Nanobody variants against a putative ubiquitin-conjugating enzyme

The surface covered by this nanobody, on a putative ubiquitin-conjugating enzyme from Trypanosomatidae, centred on a helix rich in small side chains. Loops on either side offered nonpolar groups and exposed backbone. All structures and binding outcomes here were computed, not measured.

Target sequence: MSVRTVRRANMDFARLTELAKSGSPTIRAVDMADENGATDHGDAFHWRVRVMPPAESIYHGTTYDILFTLSREDYPFKPPAVRVLTRIFNPMVSEDGAVCEGLLHNDDWKPTTPVPDVVAHVVKAIFVDYKIYAVLNERAAGVMATATPEEFKKHVQRTRASDARA

Starting nanobody: QVQLQESGGGLVQPGGSLRLSCAASGGTSDFYFLSWVRQAPGEGREWVSSILSPNGYTFYADSVKGRFTIARDNVKNTLYLLMDSLKSDDTAVYYCAKAEFYPGGGRELHWGQGTQVTVSS

Backbone model:
Amino acid sequence: MSVRTVRRANMDFARLTELAKSGSPTIRAVDMADENGATDHGDAFHWRVRVMPPAESIYHGTTYDILFTLSREDYPFKPPAVRVLTRIFNPMVSEDGAVCEGLLHNDDWKPTTPVPDVVAHVVKAIFVDYKIYAVLNERAAGVMATATPEEFKKHVQRTRASDARA
Amino acid sequence: QVQLQESGGGLVQPGGSLRLSCAASGGTSDFYFLSWVRQAPGEGREWVSSILSPNGYTFYADSVKGRFTIARDNVKNTLYLLMDSLKSDDTAVYYCAKAEFYPGGGRELHWGQGTQVTVSS
């Protein structure tokens, strides 16, 4: 792990923190975390980002915590891995919070990509986008394929409420 | 305009097999689900199986996994449901559905007229 990788991880974290403090409507908080999303002993290679989905999203109205995990060996030449820590009813997010690796494609990720744009891309892909790149939650996909938007939204709300009670 | 027409329903004994077809035409989105949904008398609609475009990923309700197979012929624009090991609980009207996805979160859901499947001894 190079000094350059550590410096870049800290610079990018600081950039996200600055954005959250500047009143971003989407990025509400940013914390250093561990590989499980806990903040007790976090480091610059695990970012827990609390997001409010955009107003047009059926997920809008509650926050979701997203864990970005940076490769200690290859960052910034490999994109962060993404996991949704908050329970979510979404075809592209497994019940364990796993997200398709291709969410941040090589074409969407360049070492020079501004970190706010990376987070915005992930937020759009999970909460807004119409393009389903992979199915990691088949039950959510089945409901999305056949139910009205109002019915799908009820599943979204019920799933999110189950996390807030845990 | 999306048009969906099912065929291949009928009467079959328990343990039997049947193949449903859905002629699907029209539509403007490259991103969509094609699905089979069934409705037994006096019950709500129950999702059975879907295939995702463009990547062709298939997935199934737990009640039919291992017994039903969904497939698509892209040349003929025909969706199939191969049903094996049929049970009386599979008795229903089977609908073909297409859910098209558009930029901005838009979704259009289209339904066929349905075909009756009856599993009876």

Residues are numbered sequentially along each chain, without an antibody numbering scheme. Each variant was built from, and compared with, the best design so far, called the incumbent.

1. Two CDR3 replacements came together: phenylalanine 101 to isoleucine and tyrosine 102 to arginine. Phe101 had rested against target Tyr130 and Met144, while Tyr102 grazed Tyr130. Our model suggested that the pair greatly hindered recognition, and it was dropped. Ile101 retained only Tyr130, and Arg102 found no stable partner. Losing the ring's reach to Met144 may have mattered, but neither replacement was tested alone.

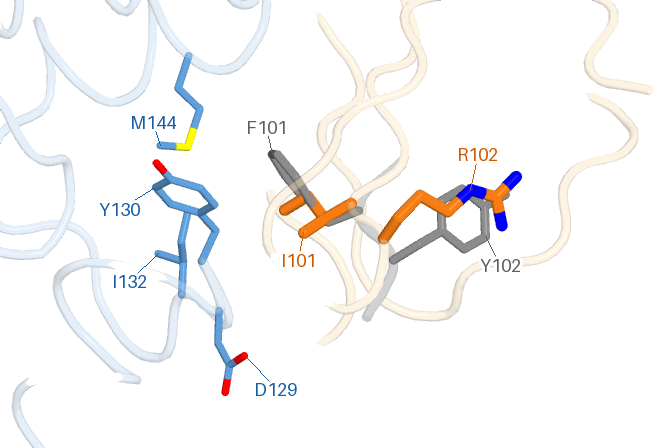
Phenylalanine 101 to isoleucine and tyrosine 102 to arginine, with old side chains gray, new ones orange, and target residues including Tyr130 and Met144 blue. Here and below, any dashes link polar atoms that lie close in one sampled model; the discussion ignores those that don't recur across predictions.

2. In CDR1, the replacement was phenylalanine 31 to threonine, removing a ring that lay against target Lys131. It merited a look because it improved predicted binding, and this variant became the incumbent. Thr31 made no lasting contact, but binder Leu109 gained target Ala147 and binder Trp111 gained target Thr146. The benefit may have come from a small resettling of the interface.

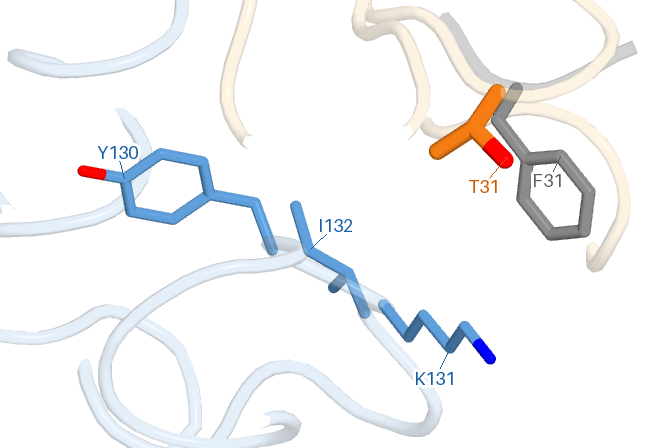
Phenylalanine 31 to threonine, beside target Tyr130, Lys131 and Ile132.

3. Changing serine 50 to leucine enlarged a CDR2 residue that had only brushed target Ala145. With leucine included, the binder was expected to fall far below the incumbent, so serine stayed. Leu50 met target Ala141, while binder Phe59 lost that contact and binder Tyr57 lost its hydrogen bond to target Glu138. The added bulk probably displaced its neighbours.

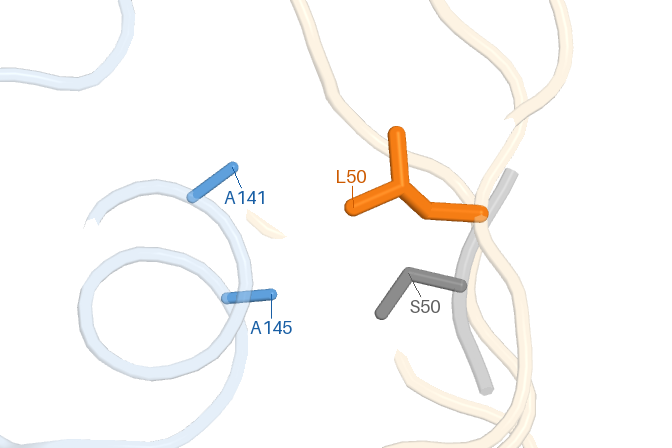
Serine 50 to leucine, facing target Ala141 and Ala145.

4. This variant changed tyrosine 57 to asparagine in CDR2, where the tyrosine had touched target Val135 and hydrogen-bonded to Glu138. The model indicated much poorer recognition, and tyrosine was retained. Asn57 only skimmed target Ala134 and Val135. Although asparagine can form hydrogen bonds, it was probably too short to reach the glutamate, and it lacked a ring to cover the valine.

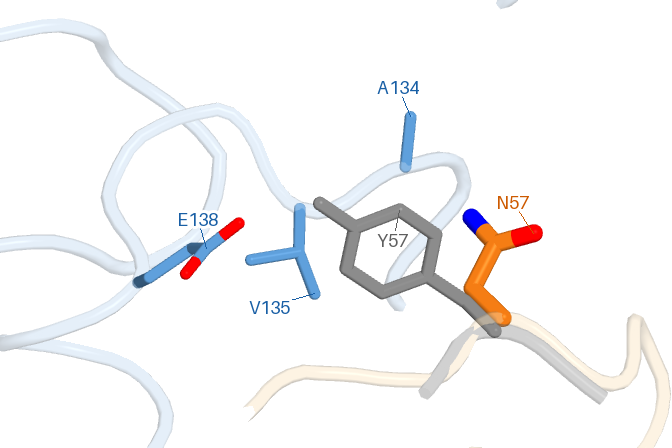
Tyrosine 57 to asparagine, near target Ala134, Val135 and Glu138.

5. In CDR3, leucine 109 to glutamate replaced a side chain lying across target Thr146 and Ala147. The change was notable for impairing predicted binding, and it was set aside. Glu109 made only glancing contact, and nearby binder Arg107 lost its hydrogen bond to the backbone of target Thr148. A carboxylate is costly to remove from water, which likely made it a poor match for this uncharged patch.

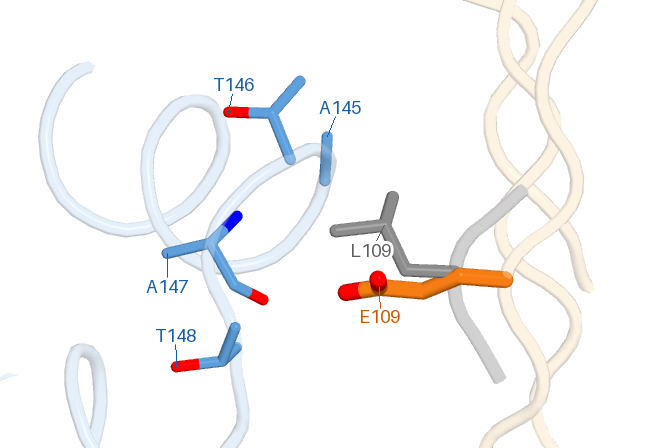
Leucine 109 to glutamate, alongside target Thr146, Ala147 and Thr148.

6. Also in CDR3 came arginine 107 to histidine. Arginine had hydrogen-bonded to the target backbone at Met144, Ala147 and Thr148, and leaned on Thr148 and Pro149. With histidine in place, the binder was predicted to track the incumbent closely, and arginine remained. His107 kept the Met144 bond and the Pro149 contact, suggesting that the other hydrogen bonds gave little net benefit.

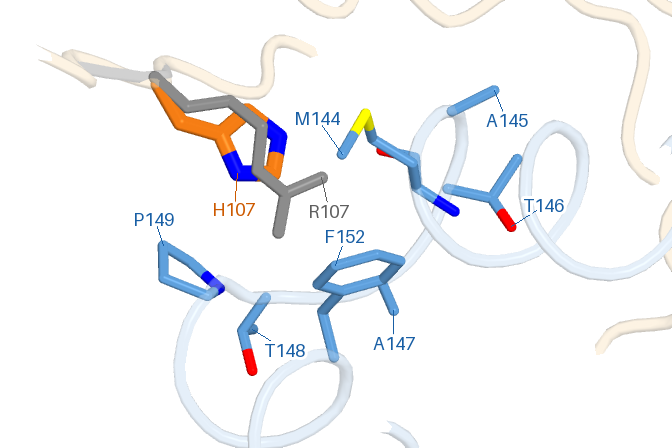
Arginine 107 to histidine, among target Met144, Ala147, Thr148 and Pro149.

7. The replacement of arginine 107 to tryptophan put a larger ring against the same target stretch, Met144 to Pro149. Our model suggested that it enhanced recognition, and it was carried forward. Trp107 kept backbone hydrogen bonds to target Met144 and Ala147 while nestling among Ile58, Met144, Thr148, Pro149 and Phe152. The broad indole probably filled this largely nonpolar site more fully than arginine or histidine.

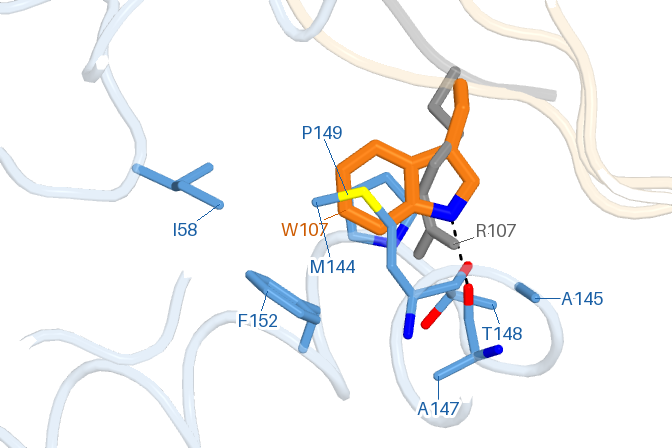
Arginine 107 to tryptophan, among target Ile58, Met144, Pro149 and Phe152.

8. Changing leucine 109 to tyrosine altered the CDR3 residue covering target Thr146 and Ala147. This deserved attention because it sharply weakened modelled binding, so leucine stayed. Tyr109 contacted target Ala145 and Thr146 but no longer Ala147. Together with the glutamate result, this suggested a preference for a moderately sized aliphatic group.

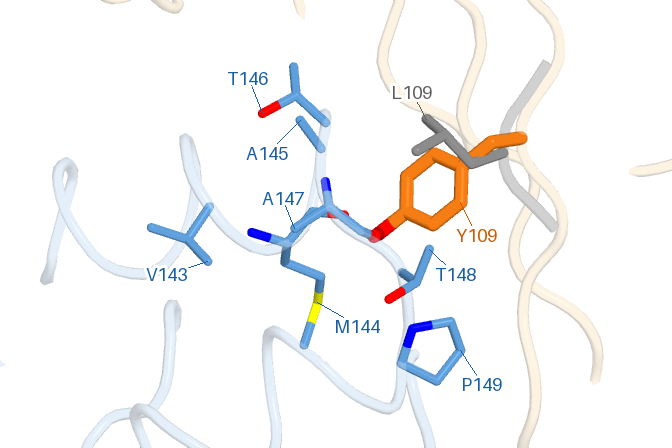
Leucine 109 to tyrosine, beside target Ala145, Thr146 and Ala147.

9. This variant combined phenylalanine 59 to asparagine in CDR2 with alanine 99 to isoleucine in CDR3. Phe59 had covered target Glu138, Ala141 and Gly142, and Ala99 had met Ala145. With both included, the binder was expected to trail the incumbent badly, and neither was kept. Asn59 lay against target Ala134 and Val135, bonding to the latter's backbone, while Ile99 added Met144. Binder Tyr57 lost its bond to target Glu138. The binder appeared to have shifted, and either replacement could have been responsible.

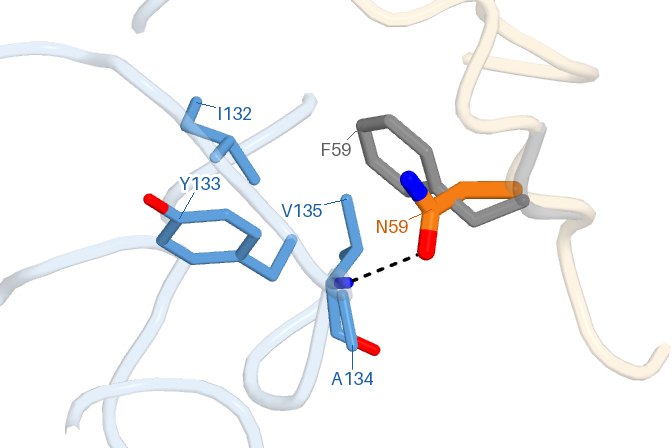
Phenylalanine 59 to asparagine near target Ala134 and Val135, with the old binder superimposed on the new pose.

10. Changing tryptophan 107 to glutamate exchanged the CDR3 ring seated among target Ile58, Met144, Pro149 and Phe152 for an acid. The model indicated severely hindered recognition, and tryptophan was retained. Glu107 scarcely reached the target and made neither backbone hydrogen bond. Unlike arginine, histidine and tryptophan, a charged glutamate side chain offers neither a hydrogen-bond donor nor a broad flat face, which plausibly explained the loss.

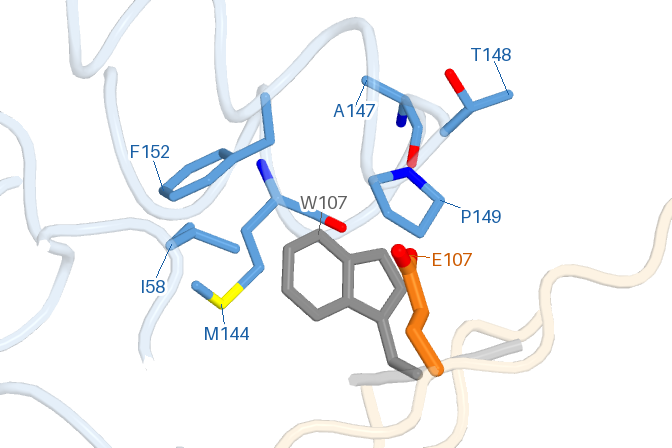
Tryptophan 107 to glutamate, near target Met144, Pro149 and Phe152.

11. Proline 54 to serine in CDR2 accompanied glycine 106 to arginine in CDR3. Pro54 had made no consistent contact, and Gly106 had grazed target Tyr130. The pair merited a look because it improved predicted binding, and both entered the incumbent. Ser54 hydrogen-bonded to the backbone of target Ile132, whereas Arg106 had no regular partner. Binder Thr31 also settled against target Lys131 and Ile132. Proline cannot donate a hydrogen bond, so serine offered a plausible explanation, but its contribution was not isolated.

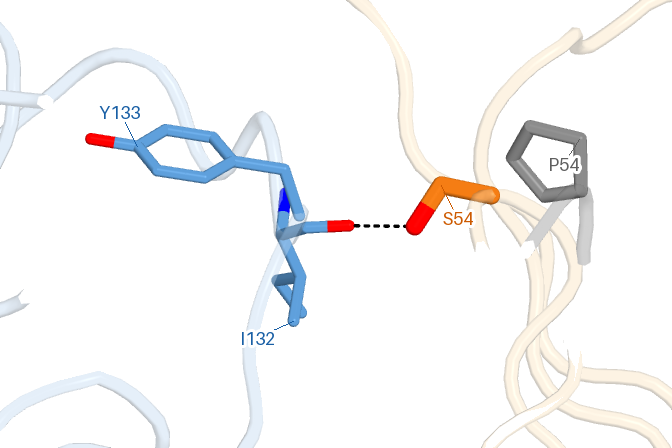
Proline 54 to serine, beside target Ile132 and Tyr133.

12. In CDR2, phenylalanine 59 to histidine changed the ring over target Glu138, Ala141 and Gly142. As long as histidine was present, the binder was predicted to underperform by a wide margin, so phenylalanine stayed. His59 touched target Val135 and Glu138, leaving Ala141 and Gly142. Those small residues expose a flat helical face that probably suited a nonpolar ring better.

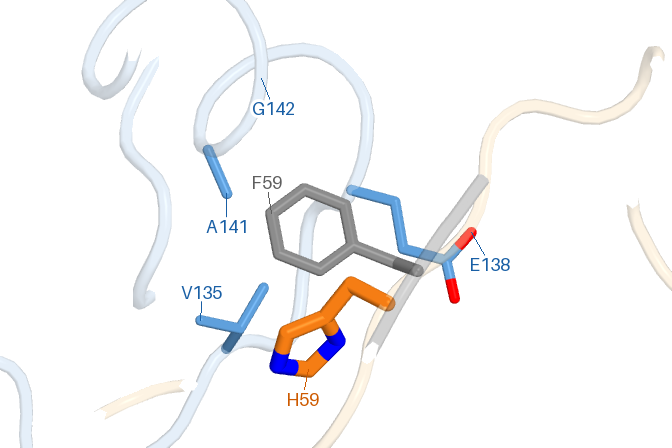
Phenylalanine 59 to histidine, near target Val135, Glu138, Ala141 and Gly142.

13. Changing serine 35 to glutamine lengthened a CDR1 residue in faint contact with target Ala145 and Thr146. Our model suggested far poorer recognition, and the variant was discarded. Gln35 pressed against Ala145 and bonded to its backbone, but binder Leu52 and Phe59 lost target Ala134 and Gly142, respectively. As at binder position 50, extra bulk seemed to gain a local contact at the expense of the wider fit.

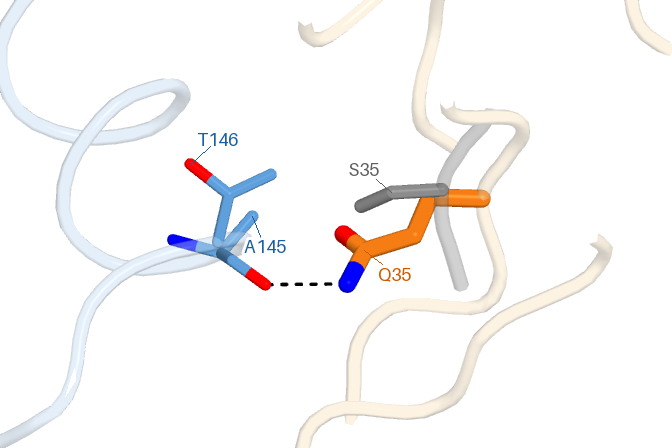
Serine 35 to glutamine, facing target Ala145 and Thr146.

14. Phenylalanine 33 to threonine in CDR1 was paired with tyrosine 102 to phenylalanine in CDR3. Phe33 had spanned target Ile132, Val135, Ala141 and Ala145, while Tyr102 brushed Asp129. The pair was instructive because it greatly impaired computed binding, and the incumbent stood. Thr33 reached only Ala145, and Phe102 made no persistent contact. Losing the ring that bridged loop and helix was the likelier cause, though the two effects could not be separated.

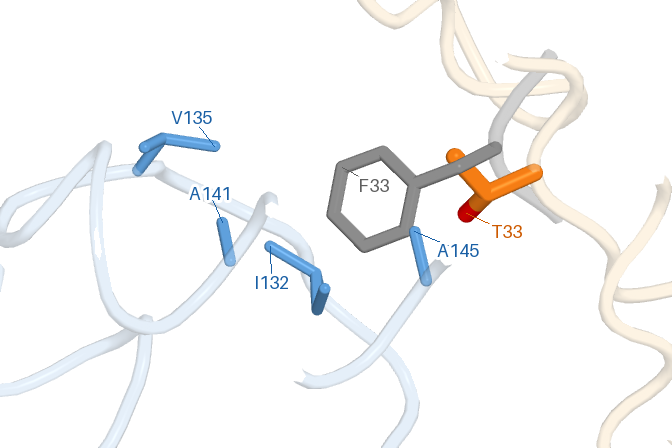
Phenylalanine 33 to threonine, among target Ile132, Val135, Ala141 and Ala145.

15. Phenylalanine 33 to tyrosine added a hydroxyl to that same ring between target Ile132, Val135 and the helix. With it included, the binder was expected to underperform the incumbent, so it was not kept. Tyr33 traded target Val135 for Met144, and binder Thr31 lost its contacts. The hydroxyl may have been hard to accommodate in such nonpolar surroundings.

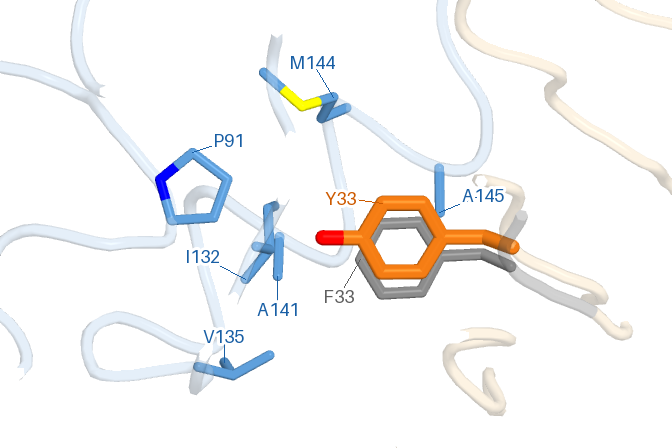
Phenylalanine 33 to tyrosine, near target Ile132, Val135, Ala141, Met144 and Ala145.

16. This variant joined phenylalanine 59 to methionine in CDR2 with glycine 105 to tyrosine in CDR3. Phe59 had covered target Glu138, Ala141 and Gly142, and Gly105 had skimmed Val128 and Tyr130. The model suggested that the pair hindered recognition, and neither was adopted. Met59 lacked the Gly142 contact, while Tyr105 reached target Glu56 and Ile58. Losing either the flat ring or glycine's backbone freedom could have outweighed the added contacts.

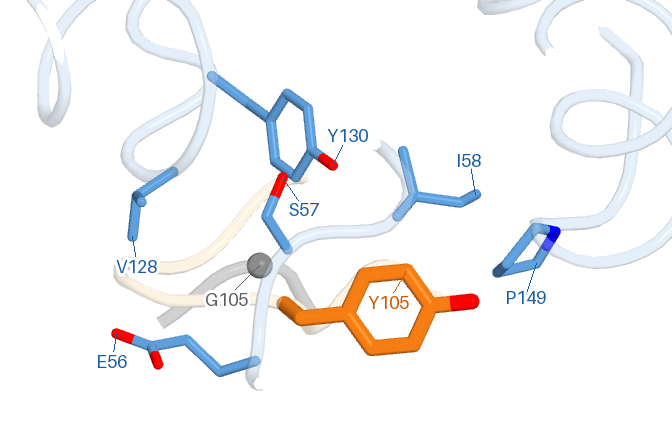
Glycine 105 to tyrosine, near target Glu56, Ile58, Val128 and Tyr130.

The best design overall was variant 11, which carried phenylalanine 31 to threonine, proline 54 to serine, glycine 106 to arginine and arginine 107 to tryptophan. Its predicted binding was far better than that of the start, and its interface was modelled with confidence.

Final nanobody: QVQLQESGGGLVQPGGSLRLSCAASGGTSDTYFLSWVRQAPGEGREWVSSILSSNGYTFYADSVKGRFTIARDNVKNTLYLLMDSLKSDDTAVYYCAKAEFYPGGRWELHWGQGTQVTVSS

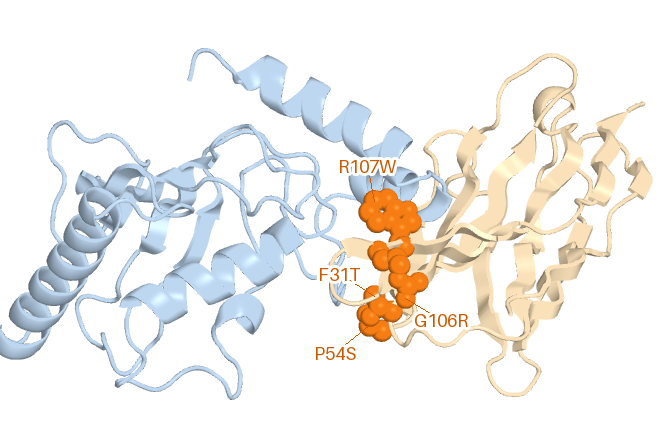
The final complex, with the target pale blue, the binder pale orange and side chains that differ from the start as orange spheres.

Against this target, the predictions favoured nonpolar cover for the helix and hydrogen bonds to the flanking backbone. Phenylalanine was preferred at binder positions 33 and 59, over the small helical residues, and tyrosine at 57, within reach of target Glu138. Binder position 107 did best with tryptophan, which combined a broad ring with a hydrogen-bond donor, and 109 with leucine. Threonine was preferred to phenylalanine at 31. Support for binder Ser54, Arg106 and Phe101 came only from paired replacements. The predictions argued against enlarging binder Ser35 or Ser50, placing glutamate at 107 or 109, and making the rings at 33 and 59 smaller or more polar.